Scientist: The target is the metallopeptidase ImmA from Negativicutes, possibly just one domain of it. The site is a patch of strands flanked by loops and helices, and the binder is a nanobody.

Target sequence: MLNLKLRAKNLVKKYGTSDPYYIARELKFEIVFCDMPYKINGMWRRILRRKYIFIDENLNEWQKKAVLCHELGHFLCHKGYSSYNIAGRTFFQNTRKENEANAFSAELMSYSSDIDKRYIIQFLELGHKK

Starting nanobody: EVQLLESGGGEVQPGGSLRLSCAASGFTVDDYFMSWYRQAPGKQREWVSIIFPFGLIFYAESVKGRFTISRDNAKNTLYLQMSSLRAEDTAVYYCARIDPVTSTSRRGSKKYWGQGTLVTVKP

Modelled complex:
Amino acid sequence: MLNLKLRAKNLVKKYGTSDPYYIARELKFEIVFCDMPYKINGMWRRILRRKYIFIDENLNEWQKKAVLCHELGHFLCHKGYSSYNIAGRTFFQNTRKENEANAFSAELMSYSSDIDKRYIIQFLELGHKK
Amino acid sequence: EVQLLESGGGEVQPGGSLRLSCAASGFTVDDYFMSWYRQAPGKQREWVSIIFPFGLIFYAESVKGRFTISRDNAKNTLYLQMSSLRAEDTAVYYCARIDPVTSTSRRGSKKYWGQGTLVTVKP
């Protein structure tokens, strides 16, 4: 079982900040805000030798941050796999991993935001289905 | 300087086909996120398609299966092949380059736009 609260705490300690944009840049991610297909809020991909996080530009600022923290959660906590295909029907194969990434996002977001963790998780769950 | 010039628009009958071109200068199209948008009269600009560096492609649902985005590195040109055109496809079509964020404090990507090319599908 992953201790996601401790993982978020250790990450903040390591980088001296909870800012996920700074952390992603230190991890050598390139962040791209673009229009995304229906039902995709974000994803991360390795393309050749570069790492990308794609975020739907139509999200508001806290939603963008939450999606970024979710993708960082996959990268940091789910060794060996980084791809997420949205078929518009189901993504269930990695339900545990998705729940862990949502919880990680809520924990990391709590360092800089007063938004209720349950509301953050609810947004992340709906974004994956819409 | 980054420049994008769209061409290939015109009038076409329903069910017809057109190929739009976007000639780029000041950069190599293969190295950037490139996209097509369109704006119908009285409506907001809407996303049509995107091609990522090294070939990942997405389409808006309204055009999937009818439109194909591509590029030609030798001509430094982005294309949109449109088929099975419908009246609702009538719009000014815009080419765009989308840059990754270059600063940890920036929360939006820079876009570079062309001037647009008009596609009219006759009723």

Colleague: All structures and outcomes here are computed predictions, with no experimental measurement behind them. Numbering runs sequentially along each chain, without an antibody scheme. Each round modifies the working design, meaning the best so far, and is compared with it.

Scientist: The first round combines P53I and F58W in CDR2 with T104P in CDR3. P53 has no steady partner, F58 rests on target P37 and M43, and T104 lies against target Y21, Y22 and R25. What happens?

Colleague: The variant is inferior by the score, so the starting design stays. It cannot be placed reliably on the target, and no single change can be blamed.

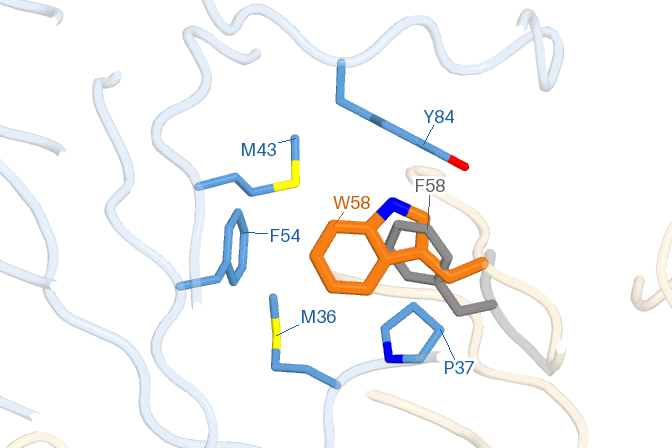
F58W near target P37, M43 and F54, with the old side chain gray, the new one orange and target residues blue. Each close-up shows one of several predicted models, with close polar atoms joined by dashes; some don't hold up in repeat predictions, and the text doesn't count them.

Scientist: What about K111N in CDR3? The lysine forms a salt bridge with target E57.

Colleague: That is a large predicted loss, with no dependable binding arrangement. Asparagine may be too short to reach the glutamate.

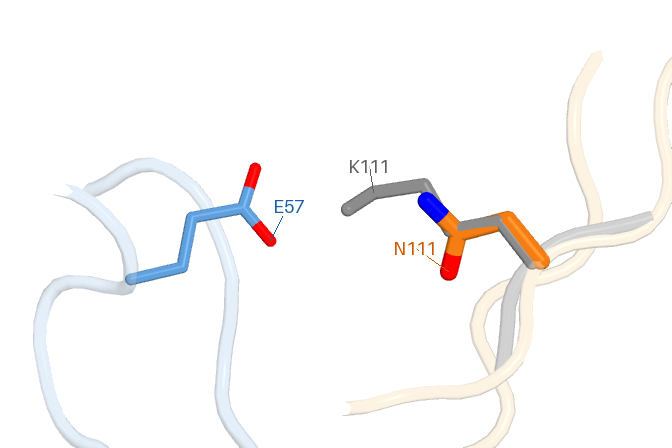
K111N laid onto the earlier design's pose, beside target E57.

Scientist: Binder F33, in CDR1, nestles against target V32, Y52 and F54. How does F33Y fare?

Colleague: It is predicted to be deleterious, and its placement is uncertain. Tyrosine adds only a hydroxyl, which may be costly to bury in this largely nonpolar patch.

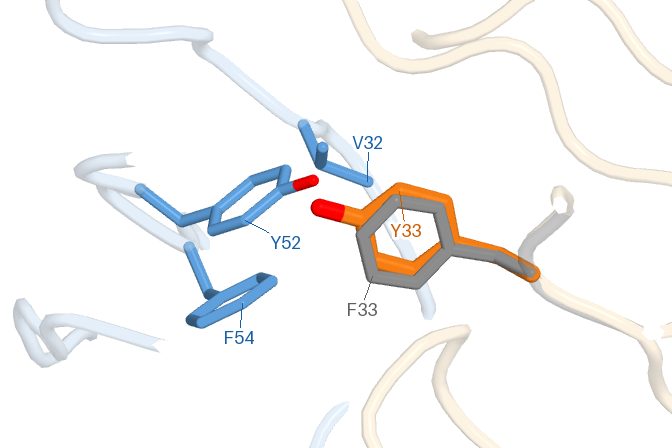
F33Y laid onto the earlier design's pose, with target V32, Y52 and F54.

Scientist: Next come L56E in CDR2, with S103D and K111Y in CDR3. L56 grazes target M43, S103 has no steady contact, and K111 pairs with target E57.

Colleague: Together they give a large predicted gain and enter the working design. E56 forms a salt bridge with target R45 and a hydrogen bond to target Y84. Y111 hydrogen-bonds to target E57, while D103 finds no steady partner. Elsewhere, binder F33, F58 and P100 pick up target I47, Y84 and E30 respectively, and binder T104 loses target Y22. The new charge pair plausibly helps, but its share is not isolated.

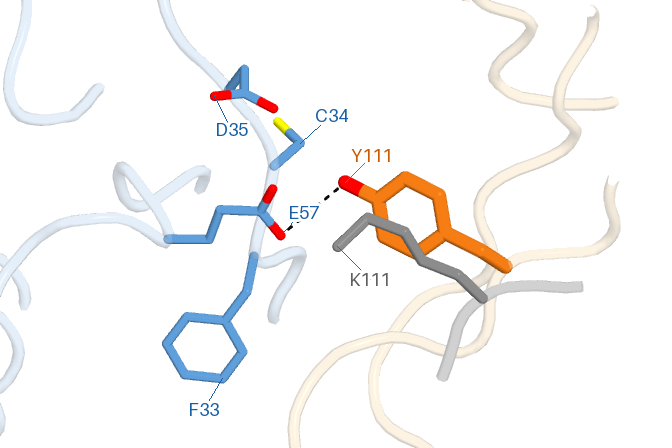
K111Y with target F33, C34, D35 and E57.

Scientist: Binder F54, in CDR2, leans on target L48. What does F54L do?

Colleague: It is far inferior by the score and yields no trustworthy pose. Leucine is still hydrophobic, so the size or flat shape of the phenyl ring may be what matters.

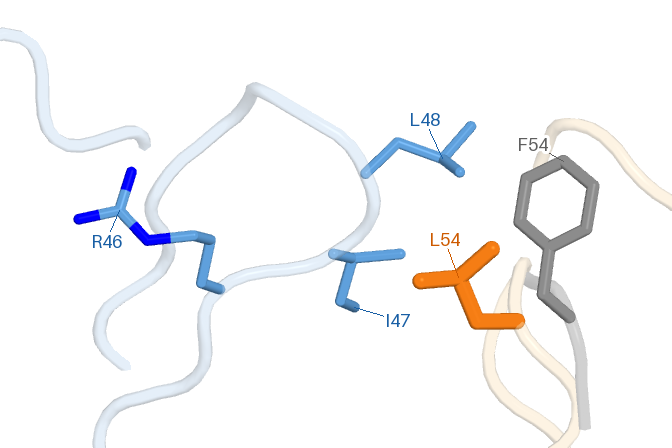
F54L laid onto the earlier design's pose, near target R46, I47 and L48.

Scientist: Now take F52L and F58W in CDR2, plus G108T in CDR3. F52 contacts target F54, F58 covers target P37, M43 and Y84, and G108 brushes target F33.

Colleague: The set is predicted to be beneficial and is carried forward. L52 keeps target F54, and T108 still only brushes target F33. W58 spreads across target M36, P37, M43 and F54. A smaller residue at 52 may make room for the broad indole, though these changes are only seen as a group.

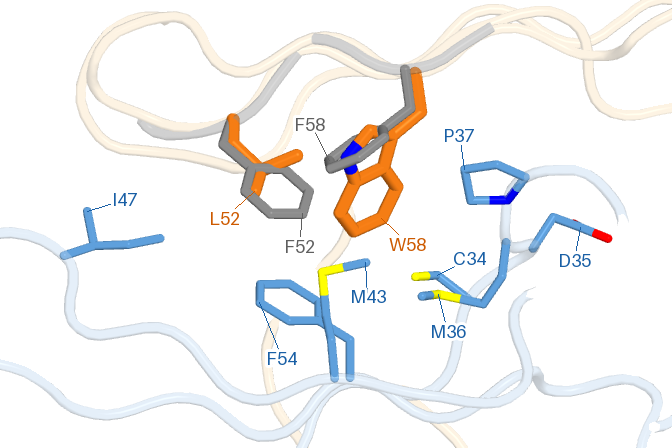
F58W and F52L among target M36, P37, M43, I47 and F54.

Scientist: In CDR3, R107 lies against target Y21 and E61, forming a salt bridge with the latter. What about R107D?

Colleague: A large predicted loss follows, and the binding geometry is unresolved. A likely cause is putting a negative charge beside the target's glutamate.

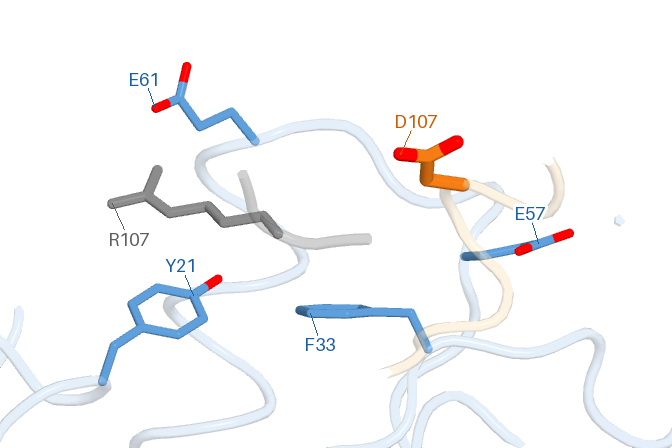
R107D laid onto the earlier design's pose, with target Y21, F33, E57 and E61.

Scientist: Another round joins F54Y, S109W and Y111N. Binder F54 touches target L48, and Y111 hydrogen-bonds to target E57. S109, in CDR3, sits against target F33 and hydrogen-bonds to its backbone.

Colleague: This is predicted to be strongly deleterious, with no reliable contacts to inspect. Tryptophan may crowd the target strand, and asparagine may again fall short of target E57, but the effects cannot be separated.

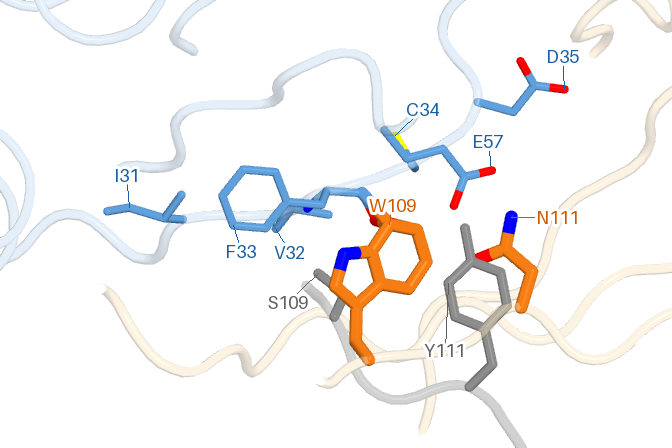
S109W and Y111N near target V32, F33, C34 and E57.

Scientist: And F54K, R107H and S109I? The old residues meet target L48, target Y21 and E61, and target F33, respectively.

Colleague: By the score, that variant is far inferior, and its placement is unclear. It removes a hydrophobic ring, a salt-bridging group and a hydroxyl at once, and any of these could matter.

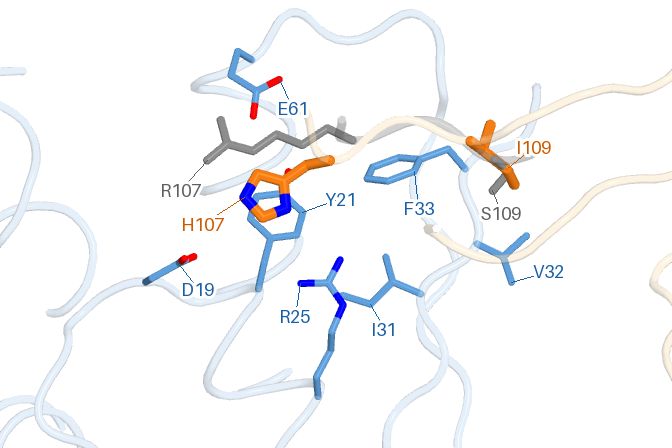
R107H and S109I with target Y21, R25, F33 and E61.

Scientist: What about S109T alone, at the serine that bonds to the backbone of target F33?

Colleague: The predicted loss is large, and no convincing pose emerges. Threonine keeps the hydroxyl but adds a methyl branch, which suggests a tight fit against the strand.

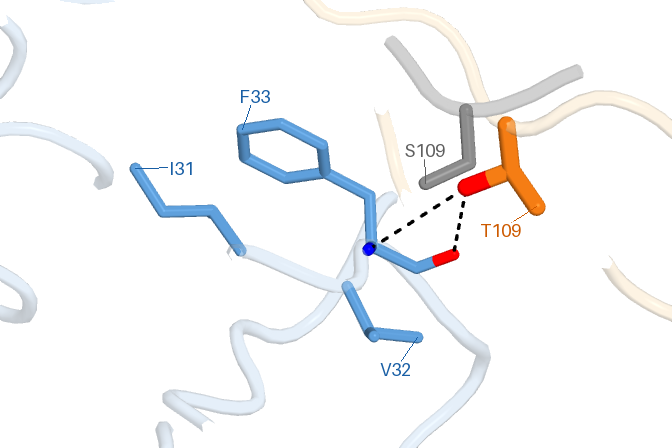
S109T beside target I31, V32 and F33.

Scientist: Consider E56Y, P100G and T104Y. E56 pairs with target R45, P100 in CDR3 rests on target E30 and V32, and T104 meets target Y21 and R25.

Colleague: They are predicted to be strongly deleterious together. Y56 has no steady partner, G100 only skims target I31 and V32, and Y104 keeps the threonine's partners. Losing the salt bridge, along with proline's packing and rigidity, could explain it.

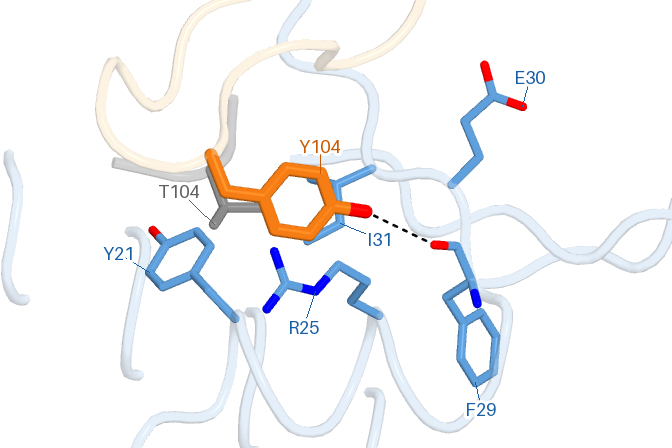
T104Y with target Y21, R25, F29, E30 and I31.

Scientist: How about P53I, T104P and Y111K? P53 now grazes target I47, T104 contacts target Y21 and R25, and Y111 hydrogen-bonds to target E57.

Colleague: The combination is predicted to be roughly neutral, so the working design stays. I53 settles against target I47, P104 touches target R25, and K111 makes a salt bridge with target E57. The effects may be small, or they may cancel.

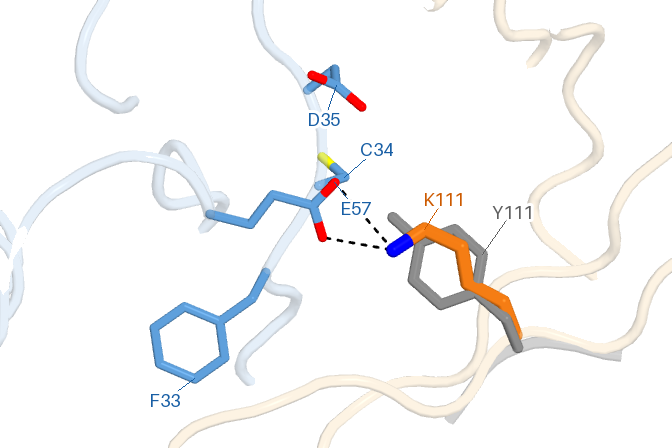
Y111K near target F33, C34, D35 and E57.

Scientist: And T104P by itself, replacing the threonine against target Y21 and R25?

Colleague: It is superior by the score and joins the working design. P104 lies on the target helix at Y21, Y22 and R25. Binder E56, P100 and T102 gain packing against target R45, Y52 and E30 respectively, while binder V101 loses its packing on target I31. Proline may hold CDR3 in a shape that suits the helix. Its companions in earlier rounds may have masked that benefit.

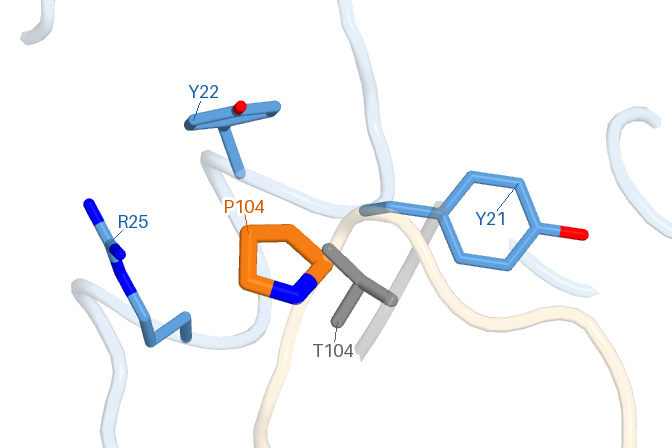
T104P with target Y21, Y22 and R25.

Scientist: Next are P53L, E56L and Y111K. P53 rests on target I47, E56 has its salt bridge to target R45, and Y111 bonds to target E57.

Colleague: That round brings a large predicted loss. L53 keeps target I47 and K111 pairs with target E57, but L56 makes only glancing contact with target R45 and I47. Binder F33, E61 and P100 also lose target I47, Y38 and Y52 respectively. Since Y111K also appears in a neutral set, the missing salt bridge at 56 is a reasonable suspect, though P53L may contribute.

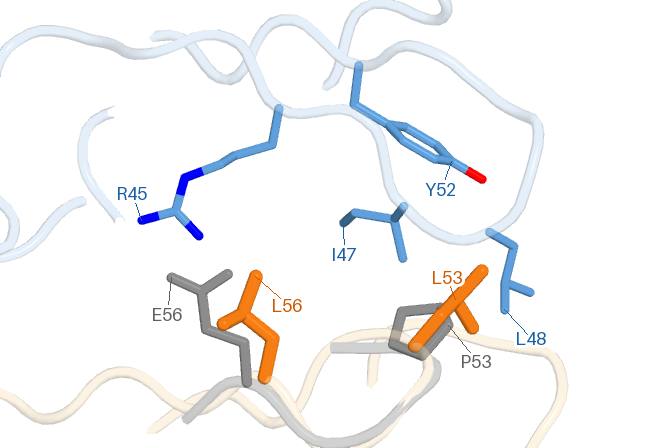
E56L and P53L near target R45, I47, L48 and Y52.

Scientist: What does R107V do? The arginine now lies against target Y21 and has a backbone hydrogen bond to target K64.

Colleague: It is inferior by the score and is not kept. V107 retains both interactions and touches target E61. Binder K64 gains a hydrogen bond to target Y38, and binder V101 regains packing on target I31. However, binder F33 and L52 lose target I47, and binder E56 loses packing on target R45. The local contacts do not explain the result, which may reflect a shift across the interface.

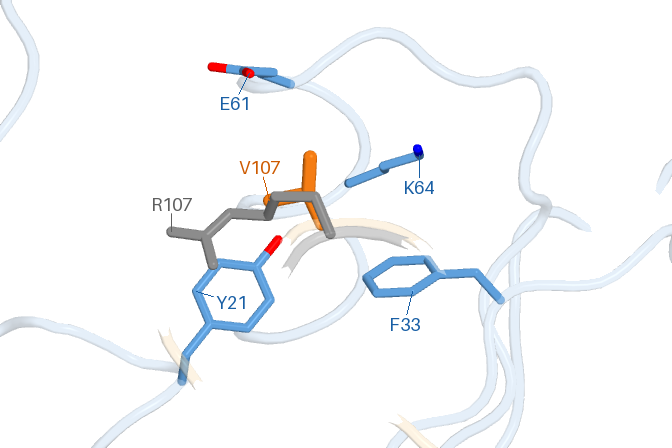
R107V with target Y21, F33, E61 and K64.

Scientist: Then F33P, V101Y and S109T? Binder F33 contacts target V32, I47, Y52 and F54. V101, in CDR3, bonds backbone to backbone with target I31 and touches target F33, whose backbone bonds to binder S109.

Colleague: The trio is predicted to be strongly deleterious. P33 scarcely reaches target V32 and F54, whereas Y101 and T109 keep their hydrogen bonds, and Y101 adds packing on target Y21 and I31. Elsewhere, contacts appear with target R50 and C34, while some packing on target I47, R45 and Y38 disappears. Losing the aromatic ring probably hurts, but S109T alone is already a large predicted loss.

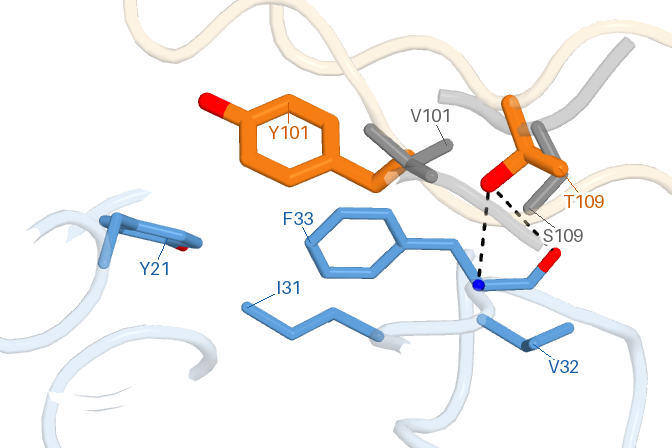
V101Y and S109T beside target Y21, I31, V32 and F33.

Scientist: Which design comes out best overall?

Colleague: The one carrying F52L, L56E, F58W, S103D, T104P, G108T and K111Y. It is far superior to the start by the score, and its interface is predicted with confidence.

Final design: EVQLLESGGGEVQPGGSLRLSCAASGFTVDDYFMSWYRQAPGKQREWVSIILPFGEIWYAESVKGRFTISRDNAKNTLYLQMSSLRAEDTAVYYCARIDPVTDPSRRTSKYYWGQGTLVTVKP

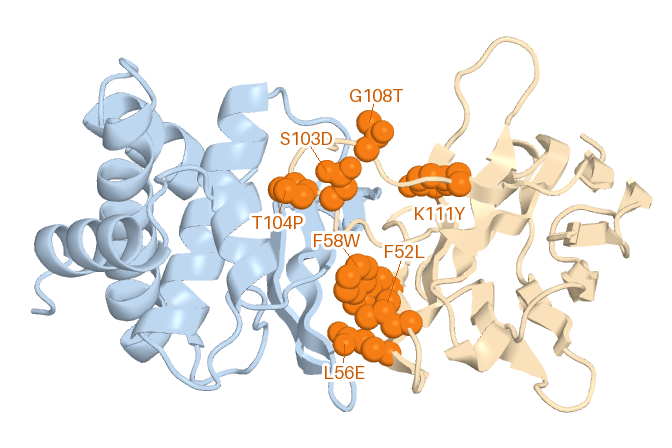
The whole final complex, with the target pale blue, the binder pale orange and side chains that differ from the start as orange spheres.

Scientist: So what does this target want from a binder?

Colleague: The predictions favor hydrophobic cover over its strands and nearby loops. That means phenylalanine at binder 33 and 54, with leucine at 52 and tryptophan at 58 supported as part of a set. Framework Y37 and W47 meet the target loop from D35 to P37, though neither is varied.

In CDR3, they favor keeping the backbone bond from V101 to target I31, a small serine at 109 against target F33, and proline at 104 on the helix. Proline at 100 may help too. Among polar contacts, they favor glutamate at 56 facing target R45 and a side chain at 111 long enough to reach target E57, such as tyrosine or lysine. The evidence for 56 comes only from combined changes. At 107, arginine is preferred to valine and especially to aspartate.

They disfavor an acid near target E61, asparagine at binder 111, and added bulk at 109. Even conservative swaps such as F33Y, F54L and S109T carry a predicted cost, so these positions appear to need a close match in both shape and chemistry.